Designing an antibody Fv against VSAL_I2591

An arginine one residue from the C terminus stands out in the binding site on UPF0231 protein VSAL_I2591 from Aliivibrio salmonicida. It sits at the end of a helix, between another arginine and a phenylalanine. All structures and binding outcomes here are computed, not measured.

Target sequence: MDYEFKKNTLDGTYHANFSMGHEAMGRWLVEDVAKDTELLAELYKQIAAVKNTQDEWKLSGKVMTLVLTDQEVIVQENALFENSEEEFEEDIHIYDDECISVCGLEDFETMLQSWEAFIRRF

Starting Fv: VH: QVQLVQSGAEVKKPGASVKVSCKAFGYTFTDQFIHWVRQAPGQGLEWVGWISPLFGVTNYAQKFQGRVTMTRDTSISTAYMELSRLRSDDTAVYYCARDNAELKALDIWGQGTMVTVSS VL: DIQMTQSPSSVSASVGDRVTIACRASESIDDGLNWYQQRPGKAPQLLIYAASSLQSGVPSRFSGSGSGTDFTLTINSLQPEDFATYYCQQADFPKSTFGGGTKLEIK

Structure prediction before any mutation:
């Protein structure tokens, strides 16, 4: 999972450009985490709490739901759970790529630390 | 009172590594980035990278990616830059500088560390 | 990466002269442009941050202007201690970049 963070100089908004298959992670980061340093502190705490355990921790945000386990981190759109009746037959992989992102716990923690460094300075 | 003090000059052979230290005084070390900037003799300033001391998050200039490692020890308020597989064109003065997050500028500089790479 | 183009590479001037140094960014950096002075044998020192804000202790004969891609450093009434090399730096993007420098020499 690769990422680049940028601030739009015209309107001051943050953008997160993630590698293919991880676009949902970038949306979650910008929209649900944003500049919320209290949330970042809670996320670090919960990352430490699930390490080397079989525990799961879940957070429902504005747009996305986050699930933390020792093995993996999942971010997916809240609307995905409510749109089962609108499932299309064309190409479910396209919707999965846009609606869900999965990465390792260490990669997720490194990404959060990089985001915090970015928002504290830029 | 705010000050960055660097380790002394080093002479190295090609292929070796060098590790330069930068000790911070007079401010909360974890609040501000530390940048490393080098200057070859008679040349301009070249940005090497920065480290955020809070978690050790780093960002390196593309030129140095894979050869530079920036670390810190928060217990002694000290940042480090290690450059490996040295070549003669790595001969330079290496500066550390504090990135003041309020000014968004390098407001305090170390005295510089001369690294000479010669066969 | 953002390229910083600084001009001129050198300038020769007399005490009392007005000198202007230019810096251009390859992309908009808003006001994220800093100026540094480096005297021979010394570490650089911050002169101006945020394009136009004077660092504490810097004489008022120094001024910065510009926004976006085009920036200038102006020194009014040049003094003997101003003969040094000047660098711009973009600090708006995570990977920082310095200009090539402008050496200001006494005539």
């Amino acid at each position: 999972m690769d990422y680049e963070f940028k601030k739009n100089t015209l309107d001051g908004t943050y953008h997160a450009n993630f590698s293919m298959g991880h676009e949902a992670m970038g949306r979650w980061l910008v929209e649900d985490v944003a500049k919320d340093t209290e949330l970042l502190a809670e996320l670090y705490k919960q990352i430490a709490a699930v390490k080397n355990t079989q525990d799961e921790w879940k957070l429902s945000g504005k747009v996305m739901t986050l699930v933390l386990t020792d093995q993996e981190v999942i971010v997916q759109e809240n609307a995905l759970f409510e749109n089962s009746e609108e499932e299309f037959e064309e190409d479910i992989h396209i919707y999965d790529d846009e609606c869900i992102s999965v990465c390792g716990l260490e990669d997720f923690e490194t990404m959060l630390q990089s985001w915090e460094a970015f928002i504290r300075r830029f | 009172q705010v000050q960055l003090v660097q380790s002394g000059a080093e002479v190295k052979k090609p292929g070796a590594s060098v590790k330069v230290s930068c000790k911070a005084f007079g401010y909360t070390f974890t609040d501000q980035f530390i940048h490393w900037v080098r200057q070859a003799p008679g040349q301009g300033l070249e940005w090497v990278g920065w480290i955020s001391p809070l978690f050790g998050v780093t960002n390196y200039a593309q030129k140095f990616q894979g050869r530079v490692t920036m670390t810190r020890d928060t217990s002694i308020s000290t940042a480090y830059m290690e450059l490996s597989r040295l070549r003669s064109d790595d001969t330079a003065v290496y500066y550390c500088a504090r990135d003041n997050a309020e000014l968004k500028a390098l407001d305090i500089w170390g005295q510089g560390t001369m690294v000479t790479v010669s066969s | 990466d953002i390229q910083m183009t600084q001009s001129p590479s050198s300038v020769s001037a007399s005490v009392g002269d007005r000198v202007t140094i230019a810096c251009r960014a390859s992309e908009s950096i808003d006001d994220g442009l800093n100026w540094y002075q480096q005297r021979p044998g010394k570490a650089p020192q911050l002169l101006i941050y945020a394009a136009s804000s004077l660092q504490s202790g810097v004489p008022s004969r120094f001024s910065g202007s510009g926004s976006g891609t085009d920036f200038t450093l102006t020194i009014n009434s040049l003094q003997p201690e101003d003969f040094a090399t000047y660098y711009c730096q973009q600090a708006d993007f995570p990977k920082s970049t310095f200009g090539g420098g402008t050496k200001l020499e006494i005539k």

Numbering is sequential along each chain, not an antibody scheme. Binder residues are marked heavy or light, and the rest belong to the target.

That arginine is R121. At the start, heavy D99 forms a salt bridge with it, heavy F33 and K104 lie against it, and the backbone of light A91 hydrogen bonds to it. Heavy F55 and V57 cover the preceding turns of helix, while light P94 rests on F118 and F122.

Round 1 makes heavy S52D, and the model rates the binder likely tighter than the start. In CDR-H2, serine only grazes A117, whereas aspartate sits against it and forms a salt bridge with R120. Either contact could explain the gain, which comes despite heavy F55 leaving Y44. This variant becomes the current lead.

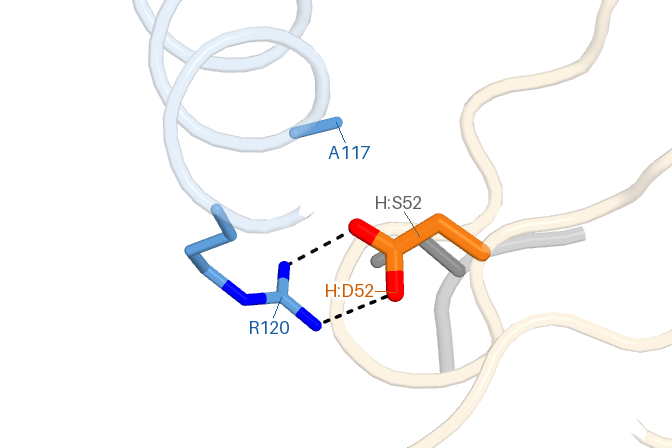
Heavy S52D beside target A117 and R120, with the old side chain gray, the new one orange and target residues blue. Each close-up shows one of several predicted models, with close polar atoms joined by dashes; the text follows the consensus of the predictions, so the two can differ.

If light F93D is tested, it is predicted to come out slightly ahead of the current lead. This CDR-L3 position trades a ring resting on T9 for a salt bridge with K6, suggesting that an acid suits this polar stretch a little better. The substitution is kept.

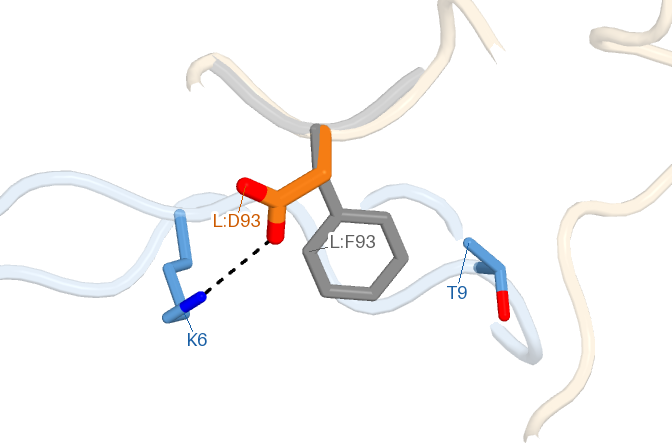
Light F93D with target K6 and T9.

Following heavy D52S/light A91Q, the modelled complex shows impaired binding. Serine gives up the R120 salt bridge and most contact with A117. In CDR-L3, glutamine loses the backbone hydrogen bond to R121 and only brushes the target. Either loss may matter, and neither substitution is kept.

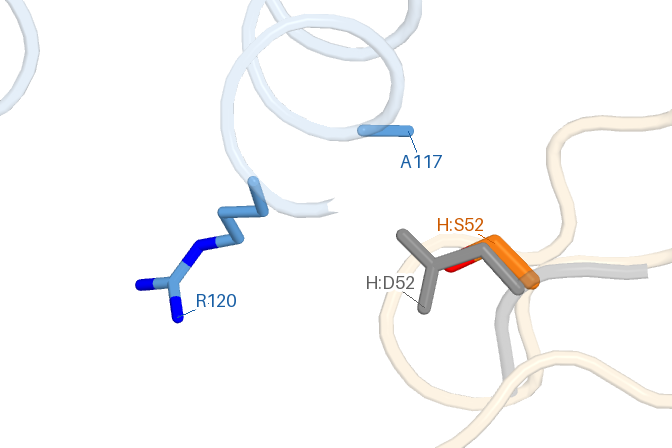
Heavy D52S with target A117 and R120.

Once heavy K104Q is in the sequence, predicted affinity is lower. Glutamine removes a CDR-H3 positive charge near K7 and hydrogen bonds to the R121 backbone, both apparently helpful. However, light S28, A91 and D93 lose their polar links to T9, R121 and K6, which may outweigh the local gain. Lysine stays.

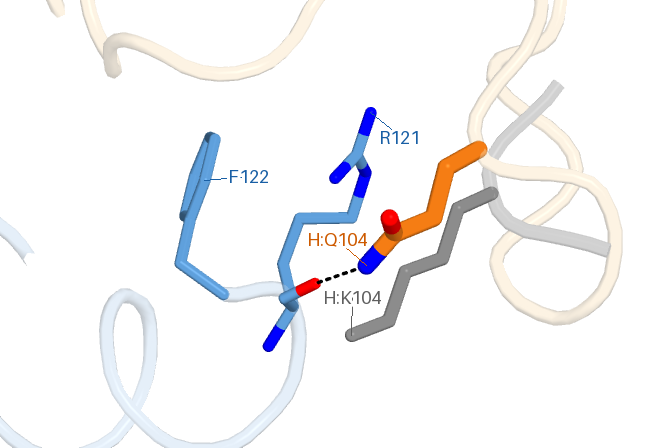
Heavy K104Q with target R121 and F122.

Round 5 makes light D93W, and the model rates the binder likely far looser than the current lead. Tryptophan replaces the K6 salt bridge with a backbone hydrogen bond and spreads across F5, A117, F118, R121 and F122. Meanwhile heavy V57, light S28 and light A91 lose contacts, so its bulk may unsettle the wider fit. Aspartate stays.

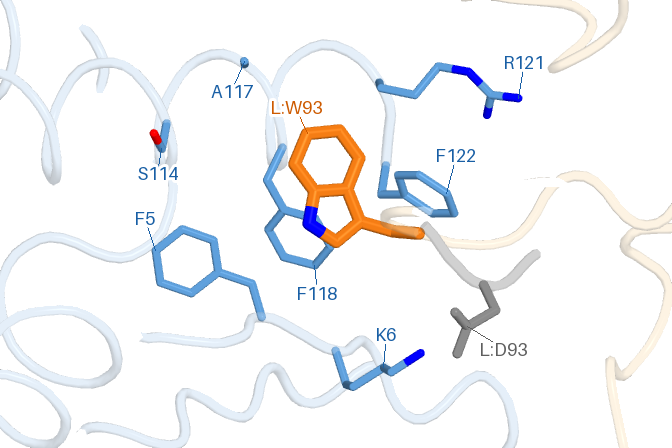
Light D93W with target F5, K6, A117, F118, R121 and F122.

Put to the test, heavy V57Y is expected to fall behind the current lead. This CDR-H2 valine fits against Q113, S114 and A117. Tyrosine reaches to Y3 and F5, the binder shifts, and heavy D52 loses both A117 and R120. The ring seems too large for the original arrangement and is not kept.

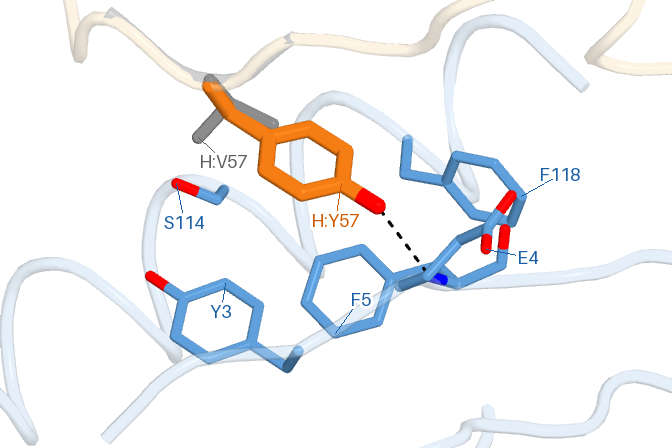
Heavy V57Y, with the old binder laid onto the new pose, near target Y3, F5 and S114.

Following heavy F33D/light D93F, predicted binding is severely impaired. The pair removes a CDR-H1 ring from A117 and R121 and takes away the acid paired with K6. The model cannot place this binder reliably, so new contacts cannot be read. Since phenylalanine at light 93 was only slightly worse before, heavy F33D is a plausible suspect, though it is not tested alone. Both are dropped.

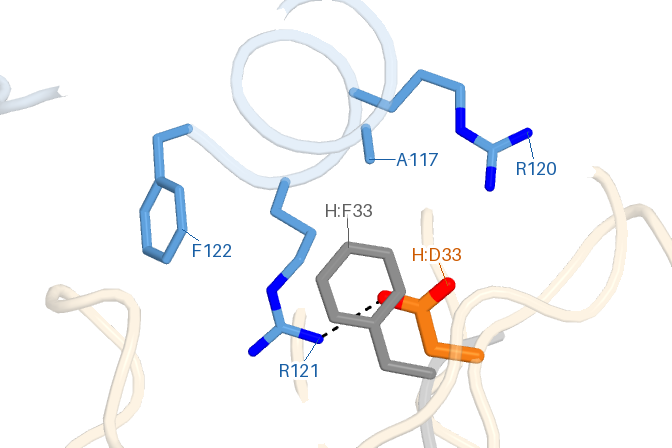
Heavy F33D with target A117, R120, R121 and F122.

With heavy D52E in place, computed affinity is about unchanged. Glutamate is one carbon longer but preserves the A117 contact and the R120 salt bridge, probably helped by arginine's flexibility. The current lead stands.

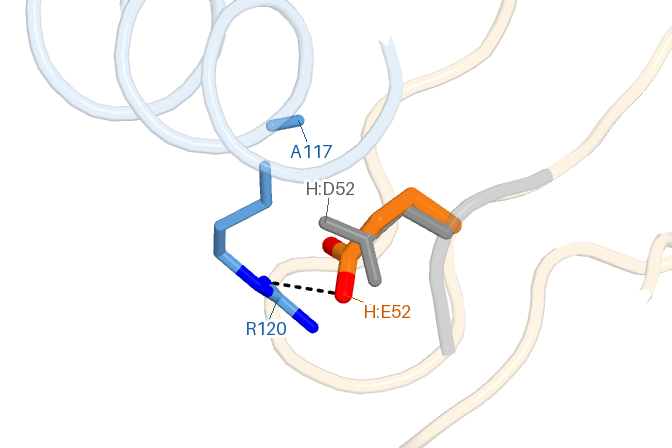
Heavy D52E with target A117 and R120.

Round 9 makes heavy D52Q, and predicted binding is on par with the current lead. Glutamine still lies against A117 but forms no salt bridge. Because aspartate, glutamate and glutamine perform alike and serine trails, filling the space beside A117 appears to matter more than charge. Aspartate is retained.

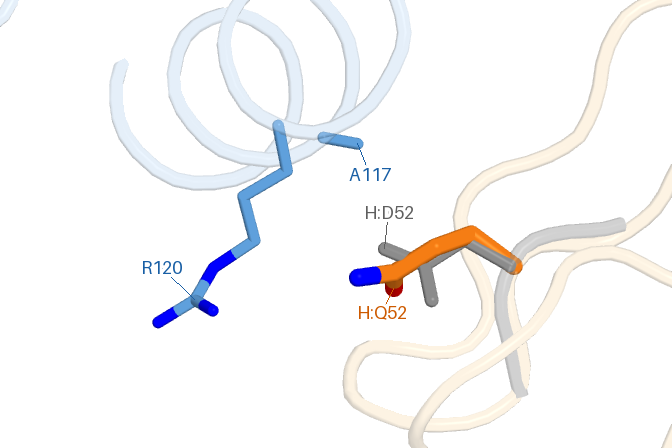
Heavy D52Q with target A117 and R120.

If light P94I is tested, the model expects it to trail the current lead. Isoleucine touches F118 and F122 just as proline does, but light D93 loses its salt bridge to K6 and light S28 its hydrogen bond to T9. Proline's rigidity may help position CDR-L3 in this background, and it stays.

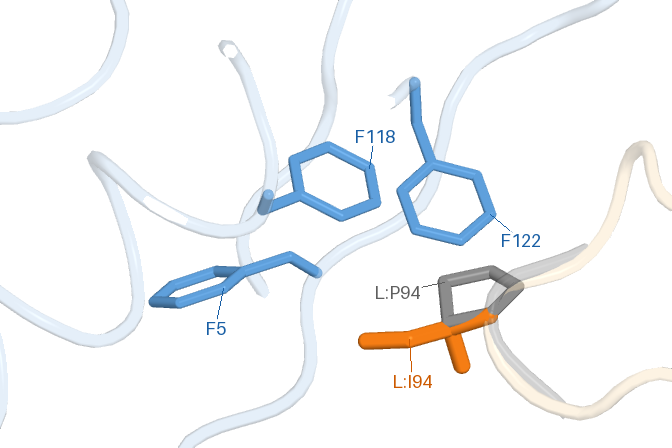
Light P94I with target F5, F118 and F122.

Following heavy A101F/light G32E, the modelled complex shows improved binding. In CDR-H3, alanine scarcely reaches R121, while phenylalanine lies against both R120 and R121. Aromatic rings suit arginine's long chain and flat end. Light 32, in CDR-L1, makes no lasting contact before or after, though an acid may complement this basic site. Light S28 and A91 lose their backbone hydrogen bonds, and heavy V57 leaves A117. The credit cannot be divided between the substitutions, and both enter the current lead.

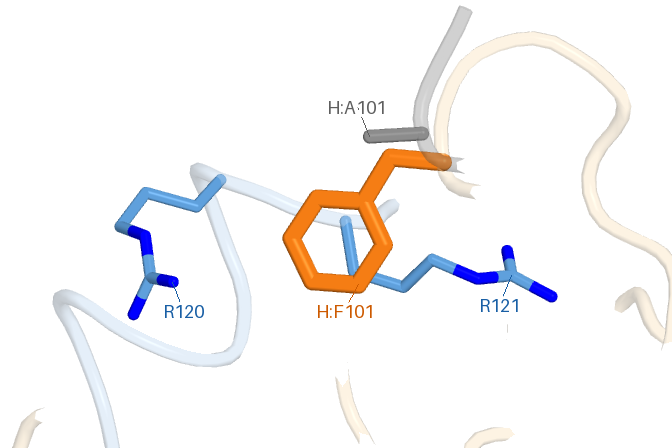
Heavy A101F with target R120 and R121.

Once heavy T30V is in the sequence, predicted affinity is much the same. Both side chains only skim R120 from CDR-H1, so the threonine hydroxyl seems to contribute little. The substitution is not kept.

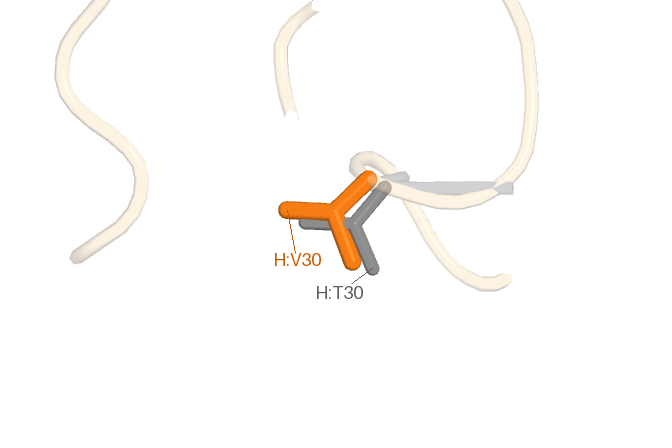
Heavy T30V, with no target residue near enough to draw.

Round 13 makes light E27D/A91G, and the model puts binding about level with the current lead. Neither acid at light 27 engages the target steadily. Glycine restores the backbone hydrogen bond to R121, which also gains bonds from heavy K104 and light E32. These added contacts do not explain the flat result. The current lead stands.

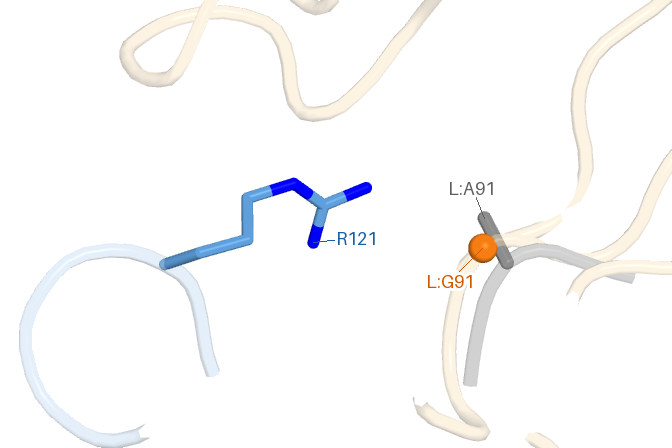
Light A91G with target R121.

Tested together, heavy F101L/light D93S are predicted to come out behind the current lead. Leucine still meets R120 and R121, but without a flat ring. Light D93 by now only brushes K6 and F122, and serine keeps just the latter touch. Poorer packing, lost charge or both could be responsible. Neither is kept.

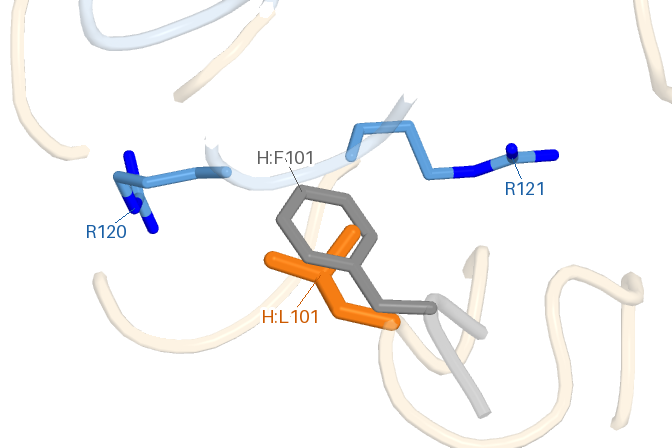
Heavy F101L with target R120 and R121.

Following light P94I, now made in the newer lead, modelled binding is essentially unchanged. Isoleucine keeps F122 but leaves F118, while heavy F55 regains Y44 and heavy V57 regains A117. The K6 salt bridge lost in round 10 is already absent, which may be why the substitution costs less here. Proline is retained.

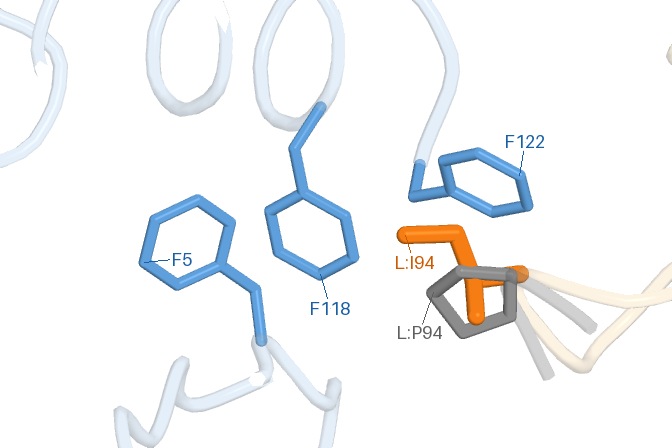
Light P94I with target F5, F118 and F122.

With heavy F55H in place, expected affinity is about the same. Histidine preserves the CDR-H2 ring's contacts with Q113 and E116 and adds a hydrogen bond to E116. That bond may merely repay the cost of stripping water from polar groups. Phenylalanine stays.

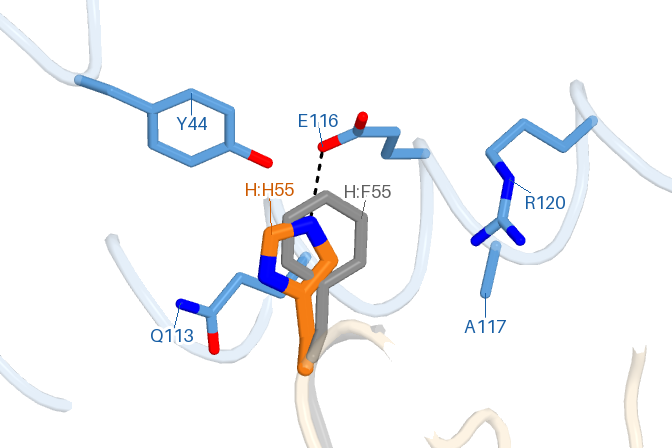
Heavy F55H with target Y44, Q113, E116, A117 and R120.

The best design overall is the lead from round 11, carrying heavy S52D/A101F and light G32E/F93D. It is predicted to bind far better than the start, with a confidently modelled interface.

Final Fv: VH: QVQLVQSGAEVKKPGASVKVSCKAFGYTFTDQFIHWVRQAPGQGLEWVGWIDPLFGVTNYAQKFQGRVTMTRDTSISTAYMELSRLRSDDTAVYYCARDNFELKALDIWGQGTMVTVSS VL: DIQMTQSPSSVSASVGDRVTIACRASESIDDELNWYQQRPGKAPQLLIYAASSLQSGVPSRFSGSGSGTDFTLTINSLQPEDFATYYCQQADDPKSTFGGGTKLEIK

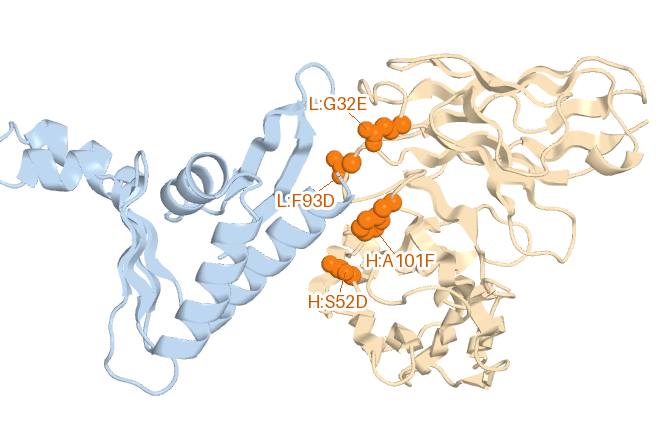
The whole final complex, with the target pale blue, the binder pale orange and side chains that differ from the start as orange spheres.

The predictions favor a binder that surrounds target R120 and R121 with rings and acids: phenylalanines at heavy 33 and 101, although neither is varied alone, and heavy D99 paired with R121. Heavy 52 needs enough reach to meet A117, and aspartate, glutamate or glutamine will serve. Along the helix, heavy 55 accepts phenylalanine or histidine, while heavy 57 prefers compact valine to tyrosine. On the light chain, aspartate is mildly favored at 93, and proline at 94 is the safer partner for F118 and F122.

The predictions argue against tryptophan at light 93, a large ring at heavy 57, and swapping heavy K104 for glutamine simply because it sits near positive charges. Each of these gains contacts locally while giving up others across the interface.